# Minibinder variants against NADH-quinone oxidoreductase

The target was NADH-quinone oxidoreductase from Chloroflexota.

Target sequence: MAEQPPRPHRREEAPTAGPALDERGTALMALLADRLATFQPQTAAVLDEVVVTVPRERLVEVLELLKGDEQLDFNYLRCLSVVDYKTYFEVVYHLWSLAKRHKAVVKVRVPYEDAKTPSVIPVYRGADWYEREGHDLFGLMFEGHPNLKPLLLYEGFDGYPGRKSFPFHEYNEW

Starting binder and first template: DNRLKRVRVFVKTFYVDRKTGEEFTMIKVFLELVRGDVNKVLEGYIKYYDGDSNELRRVLEVEAFFRIIPN

Folding the sequences together gives this model.
């Protein structure tokens, strides 16, 4: 999805306090901790969102539970992002329940030396393009994805431009 | 060149996590319609994301590049 161009004259200012988890969010965090207890979750509040980190091997099971549980009903994958922490990636799944009007974030850590994680297409068909993007930019293998052909880059492109170590050449065109 | 070009812009931002001190990187991809110098568009993105600090993270560096999308 295209984003608007940046605004001019933006300057860094001292950070201000952001939103915090309200009572509904606190209740959601407790519910998630309870429902996911057997998946070795790490649960935290980050701003106004509940964030749950689980082992990548349990990712699909976790997402199936989050989507299928009647109180959770996370039926919408809002977006998928990848964060590069130099020796590992974090793959971040932003989930919404449209009916329950709540949101949560699921994260998995993926080591650089074994850069693979299960595809979540069986749970969220909308993940298809996001997973192709992650593969192009970071070299993540999404196991079980039916078509990890290049999406953003040409076939045979050398390297992964999303990685911290990949040098951008100023004003480059690919 | 005055032709209208479809351009995919890649913006890579380097951050430090304010709580943990860990450095991390994110990349964003934008679709633009550009008439003229695409590098001016990149400069705008770099300037904008140079100010993308908040209570959770501080921006260390911003890099950008582009690819013209053929029809």
């Amino acid at each position: 999805m295209a984003e608007q161009p940046p605004r001019p004259h933006r300057r860094e200012e001292a950070p201000t306090a952001g939103p915090a988890l309200d009572e509904r969010g606190t209740a959601l965090m407790a519910l998630l901790a309870d429902r996911l207890a057997t998946f070795q979750p790490q649960t935290a509040a980050v701003l106004d969102e509940v964030v749950v980190t689980v082992p990548r091997e349990r990712l699909v099971e976790v997402l199936e539970l989050l989507k299928g549980d009647e109180q959770l009903d996370f039926n919408y994958l809002r977006c998928l992002s990848v964060v590069d922490y130099k020796t590992y990636f974090e793959v971040v799944y932003h989930l919404w329940s449209l009916a329950k009007r709540h949101k949560a974030v699921v994260k998995v850590r993926v080591p650089y030396e074994d850069a693979k994680t299960p595809s979540v297409i069986p749970v969220y068909r909308g993940a298809d393009w996001y997973e192709r993007e992650g593969h192009d930019l970071f070299g993540l293998m999404f196991e079980g994805h039916p078509n990890l052909k290049p999406l953003l880059l040409y076939e045979g492109f050398d390297g992964y431009p999303g990685r911290k170590s990949f040098p951008f050449h100023e004003y480059n065109e690919w | 060149d005055n032709r209208l070009k479809r351009v995919r812009v890649f913006v890579k931002t380097f951050y430090v996590d304010r709580k943990t001190g860990e450095e991390f990187t994110m990349i964003k991809v934008f679709l633009e319609l550009v008439r003229g110098d695409v590098n001016k568009v990149l400069e705008g993105y770099i300037k904008y994301y140079d100010g993308d600090s908040n209570e959770l993270r501080r921006v260390l560096e911003v890099e950008a590049f582009f690819r013209i999308i053929p029809n």

All structures, and all judgments of whether a mutation helped, harmed or preserved binding, were computed rather than measured.

## Variant 1

With binder asparagine 39 changed to isoleucine, the variant was predicted to associate less readily than the template. Asn39, in the binder's helix, had rested against target Tyr171. With a branched hydrocarbon replacing the polar amide, the binder could not be placed reliably on the target.

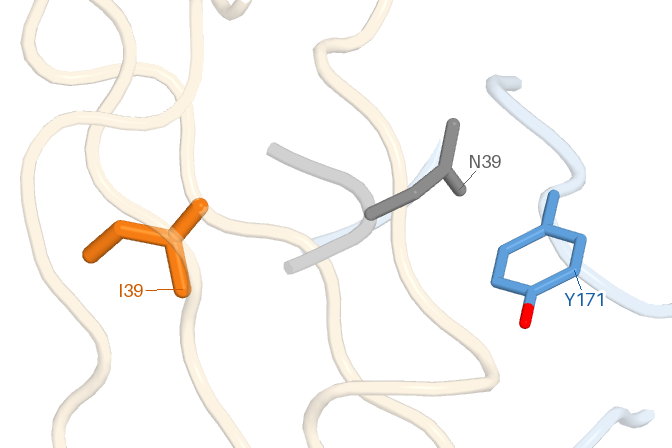
Asparagine 39 to isoleucine on the template's pose near target Tyr171, with the old side chain gray, the new one orange and the target blue. Each close-up shows one of several predicted models, with close polar atoms joined by dashes; some don't hold up in repeat predictions, and the text doesn't count them.

## Variant 2

The sequence containing valine 29 to glycine and leucine 31 to isoleucine was predicted to bind more loosely. Binder Val29, on the second strand, had touched target Leu152, whereas Leu31 had no regular partner. No dependable complex emerged. Glycine may have cost both a hydrophobic contact and strand stability, but neither mutation was tested alone.

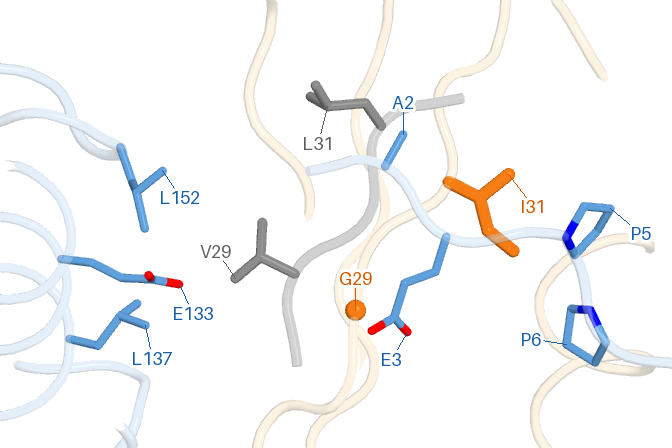
Valine 29 to glycine and leucine 31 to isoleucine on the template's pose, near target Glu133, Leu137 and Leu152.

## Variant 3

The asparagine 39 to tyrosine variant looked like a worse binder than the template in the model. Its placement was uncertain, leaving no evidence of ring stacking with target Tyr171. Together with the isoleucine result, this suggested a preference for a small polar residue here.

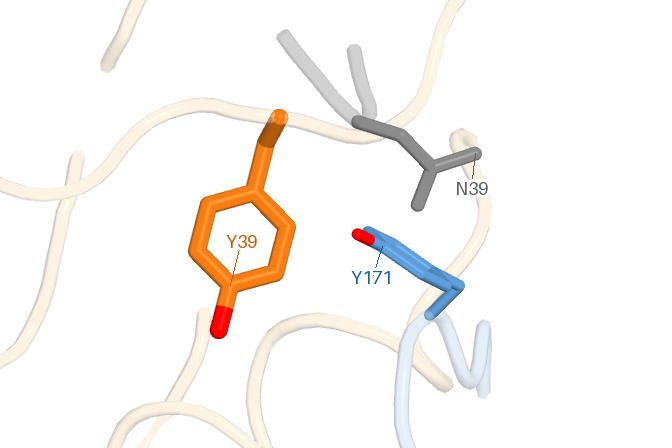
Asparagine 39 to tyrosine on the template's pose, near target Tyr171.

## Variant 4

For predicted binding, phenylalanine 24 to tyrosine was about neutral, and the template was retained. Either ring on the binder's second strand lay against target Val83 and Tyr85, so the hydroxyl apparently added little.

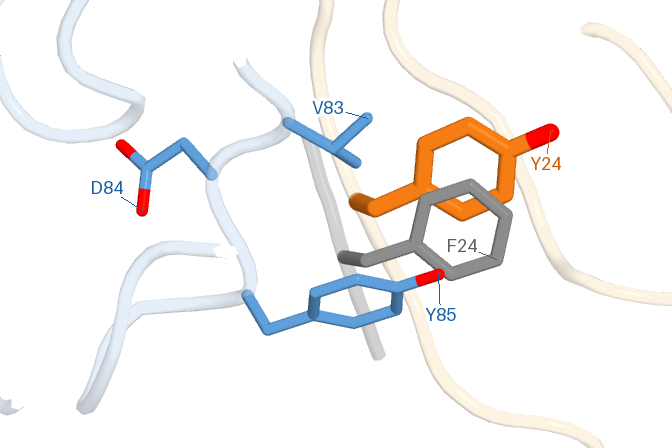
Phenylalanine 24 to tyrosine, with target Val83, Asp84 and Tyr85.

## Variant 5

The computed consequence of phenylalanine 65 to methionine was strengthened binding. On the binder's third strand, Met65 kept the contacts with target Phe168, Asn172 and Trp174 and exchanged Pro161 for Tyr171. Target Phe168 also gained packing from binder Phe10 and a backbone hydrogen bond from binder Glu63. The flexible side chain may have fitted among these aromatic residues more easily than a rigid ring. This variant became the template.

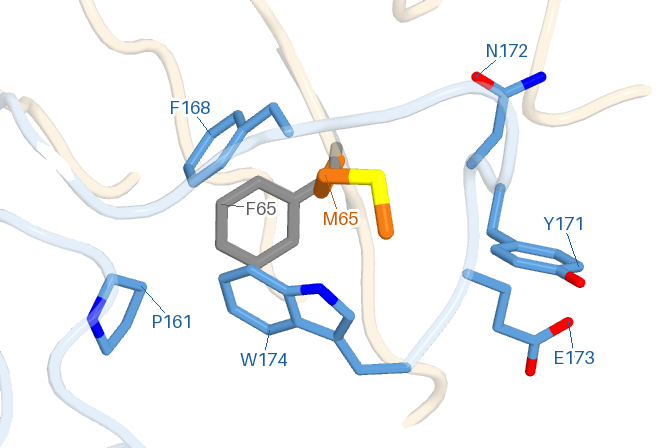
Phenylalanine 65 to methionine, with target Pro161, Phe168, Tyr171, Asn172 and Trp174.

## Variant 6

Carrying phenylalanine 10 to tryptophan and leucine 31 to tyrosine, the binder was expected to associate less readily than the template. Its first-strand Phe10 had touched target Leu137, Leu153, Phe168 and Trp174. Trp10 lost both leucines, and binder Tyr31 only grazed target Leu152. New salt bridges elsewhere did not compensate. The larger ring may have fitted poorly, although either mutation could have been responsible.

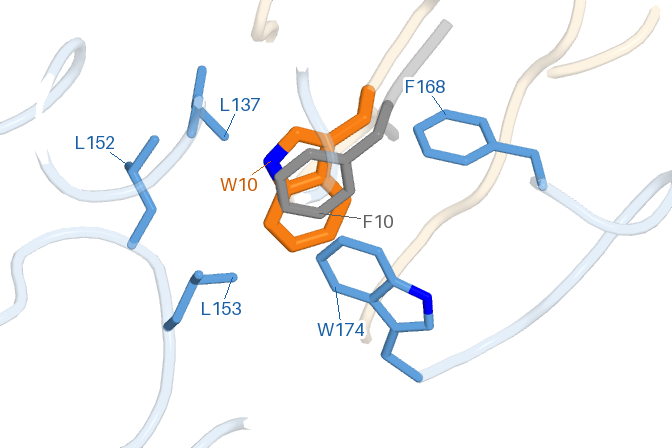
Phenylalanine 10 to tryptophan, with target Leu137, Leu152, Leu153, Phe168 and Trp174.

## Variant 7

The sequence containing leucine 56 to glycine bound with roughly unchanged tightness in the prediction and was not carried forward. This binder loop position lost its contact with target Leu47, which therefore seemed dispensable in this template.

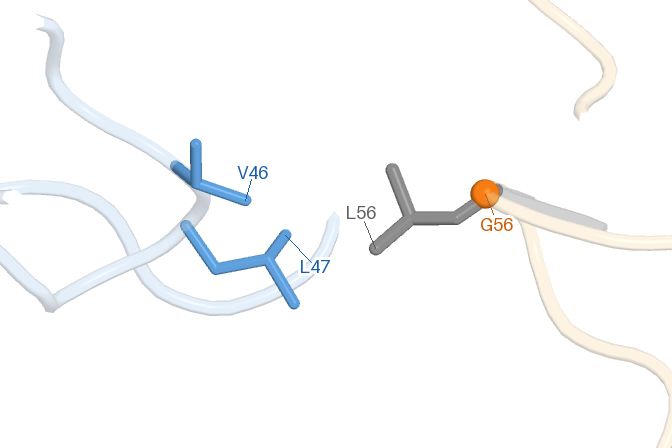
Leucine 56 to glycine, with target Val46 and Leu47.

## Variant 8

The tyrosine 48 to tryptophan variant was modelled as a far worse binder than the template. Binder Tyr48, in the helix, had no persistent target contact in this template, and the variant had no credible bound arrangement. The contacts did not explain the loss.

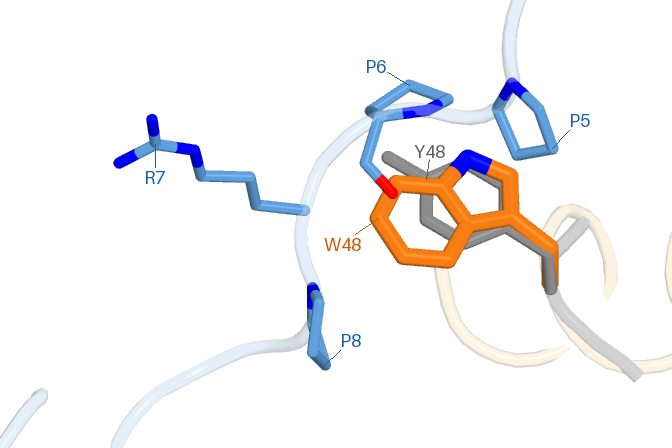
Tyrosine 48 to tryptophan on the template's pose, near target Pro5, Pro6, Arg7 and Pro8.

## Variant 9

For computed binding, arginine 67 to leucine was beneficial. On the binder's third strand, Arg67 had leaned on target Tyr154, while Leu67 reached both Tyr154 and Phe157. An uncharged, hydrophobic side chain plausibly suited these rings better.

The binder also shifted, bringing its Ile27, Val29 and Leu56 against target Pro161, Leu137 and Val46, respectively. Binder Lys12 lost contact with target Gly162, and binder Glu63 lost its hydrogen bond to target Phe168. This variant became the template.

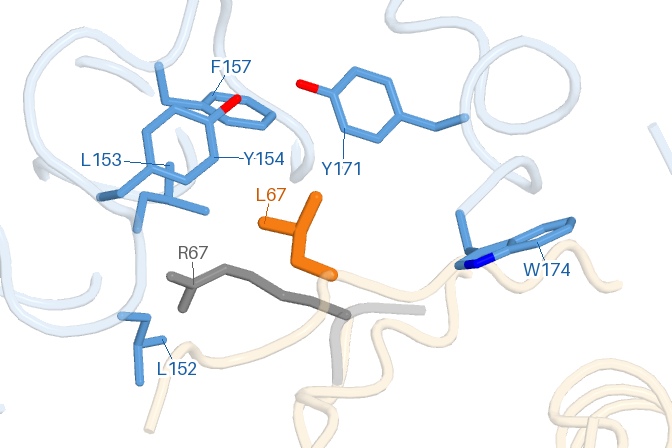
Arginine 67 to leucine, with target Leu153, Tyr154, Phe157 and Trp174.

## Variant 10

The predicted consequence of threonine 25 to serine was greatly weakened binding. Binder Thr25, on the second strand, had paired backbone to backbone with target Asp84 and touched target Lys164. The variant gave no trustworthy complex. Serine can form the same backbone bond, so that bond alone did not explain the result.

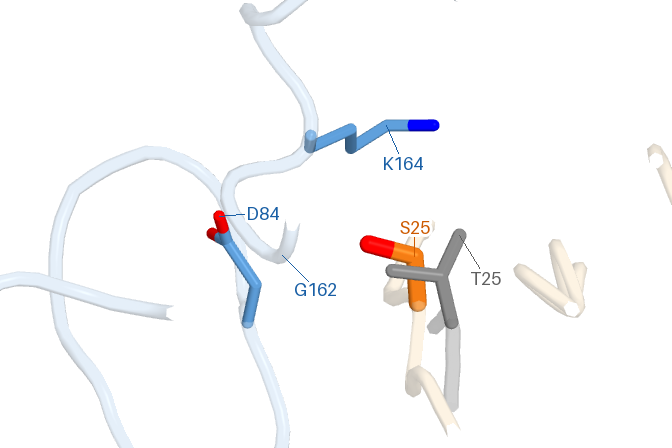
Threonine 25 to serine, with target Asp84, Gly162 and Lys164.

## Variant 11

With leucine 60 changed to glycine, the binder was predicted to associate far less readily than the template. Neither residue at this third-strand position made steady contact with the target, yet the binder moved. Its Glu23 switched salt-bridge partners from target Lys164 to Lys86, and its Met26 and Glu55 parted from target Val83 and Leu47. Leu60 may have supported the fold that positioned these residues.

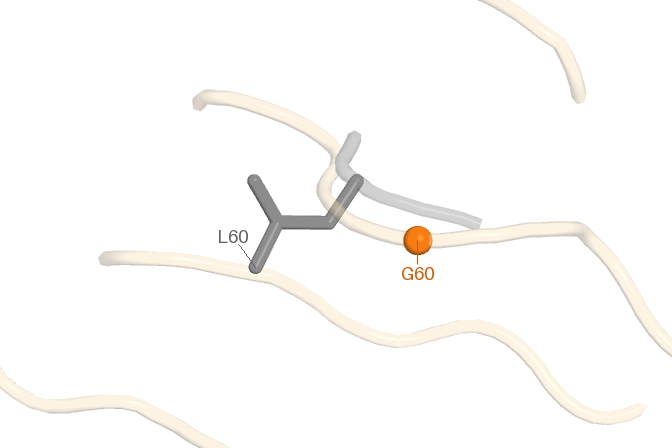
Leucine 60 to glycine, with the template laid onto the variant's pose and no target residue near enough to draw.

## Variant 12

The sequence containing aspartate 50 to alanine was computed to bind about as tightly as the template, which was kept. Binder Asp50, in the helix, had only brushed target Arg10. Losing that contact, and one between binder Met65 and target Phe166, appeared to cost little.

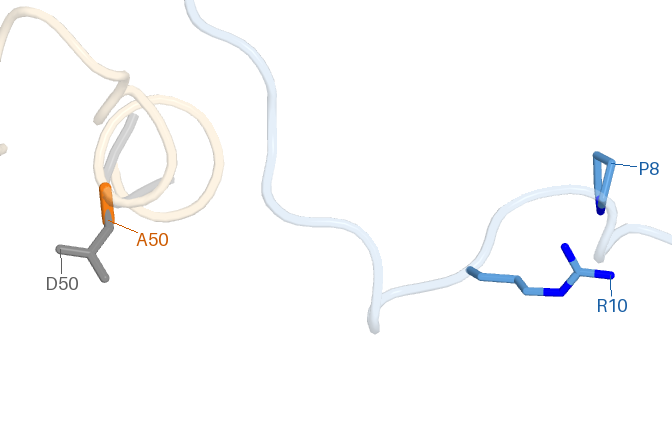
Aspartate 50 to alanine, with target Pro8 and Arg10.

## Variant 13

The variant combining threonine 25 to serine with glutamate 61 to threonine looked like a better binder in the prediction. Binder Ser25 preserved the backbone bond to target Asp84 and the contact with Lys164. On the third strand, binder Glu61 had skimmed target Arg7, while Thr61 had no lasting partner. Binder Phe10 gained target Leu152, and binder Leu42 and Met65 gained target Asn172, although contacts made by binder Ile27, Val29 and Met65 with target Pro161, Leu137 and Phe166 lapsed.

Serine alone had fared very poorly on the same template, so its effect evidently depended on position 61. Threonine, which favors strands, may have steadied the sheet there, but it was never tested alone. Both mutations entered the template.

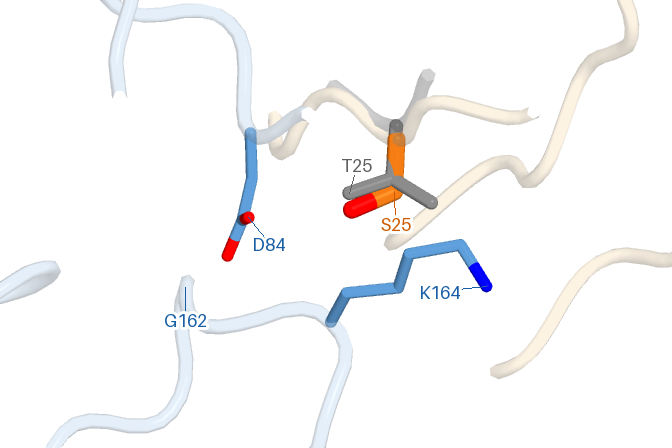
Threonine 25 to serine in the double mutant, with target Asp84, Gly162 and Lys164.

## Variant 14

For modelled binding, phenylalanine 24 to methionine together with glutamate 63 to arginine was severely detrimental. Binder Phe24 had covered target Val83 and Tyr85, and binder Glu63 had adjoined target Phe168. No reliable placement was found, and the effects of ring removal and charge reversal could not be separated.

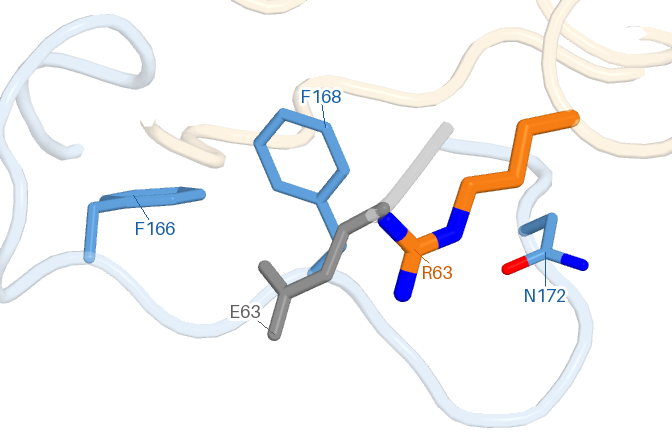
Glutamate 63 to arginine on the template's pose, near target Phe166, Phe168 and Asn172.

## Variant 15

The expected consequence of isoleucine 27 to phenylalanine with phenylalanine 66 to tyrosine was much weaker binding. On the second strand, binder Phe27 kept target Leu137 and Gly162 but traded Phe138 for Pro161 and Phe168. On the third, binder Tyr66 retained the earlier contacts and added a hydrogen bond to target Glu173. Binder Phe10, however, lost target Leu137 and Leu152. The new ring at position 27 may have crowded it, although the paired mutations left the cause open.

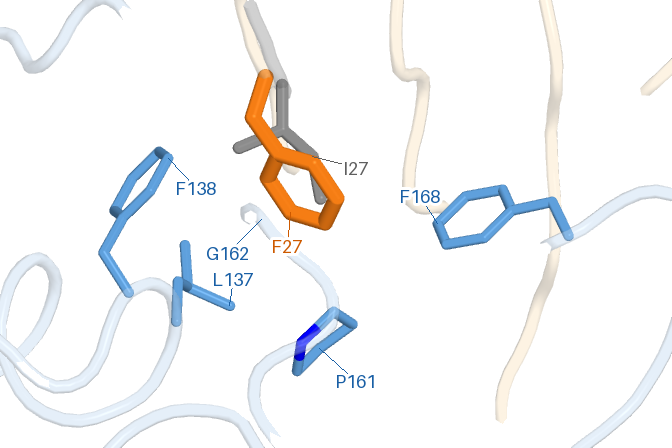
Isoleucine 27 to phenylalanine, with target Leu137, Phe138, Pro161, Gly162 and Phe168.

## The design and the target's preferences

Variant 13 ranked best, with a confidently modelled interface and far better predicted binding than the start. It carried threonine 25 to serine, glutamate 61 to threonine, phenylalanine 65 to methionine and arginine 67 to leucine.

Final sequence: DNRLKRVRVFVKTFYVDRKTGEEFSMIKVFLELVRGDVNKVLEGYIKYYDGDSNELRRVLTVEAMFLIIPN

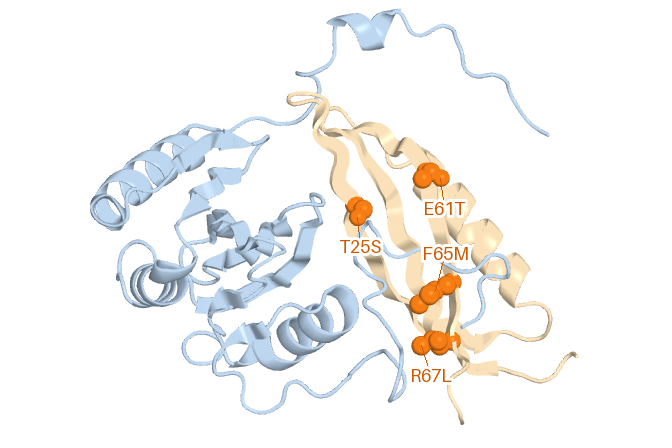
The final complex, with the target pale blue, the binder pale orange and side chains differing from the start shown as orange spheres.

The predictions favored a hydrophobic strand surface of moderate bulk. Binder Phe10, Ile27 and Val29 together met target Leu137, Phe138, Leu152 and Leu153. Flexible Met65 and aliphatic Leu67 suited the target's aromatic loop residues Tyr154, Phe168 and Trp174, while either phenylalanine or tyrosine served at binder position 24.

Polar contacts framed this packing. The backbone of binder Ser25 bonded to target Asp84, and that of binder Phe66 to target Asn172 and Trp174. Binder Lys12 bonded to the target backbone at Pro161, Arg163 and Phe166, and binder Glu23 formed a salt bridge with target Lys164, although neither binder residue was varied.

Within the binder, the predictions disfavored isoleucine or tyrosine at 39, tryptophan at 48, glycine at 60, and serine at 25 without threonine at 61. Larger side chains at 10 and 27, glycine at 29, methionine at 24 and arginine at 63 also warranted caution, though each was tested only alongside another mutation.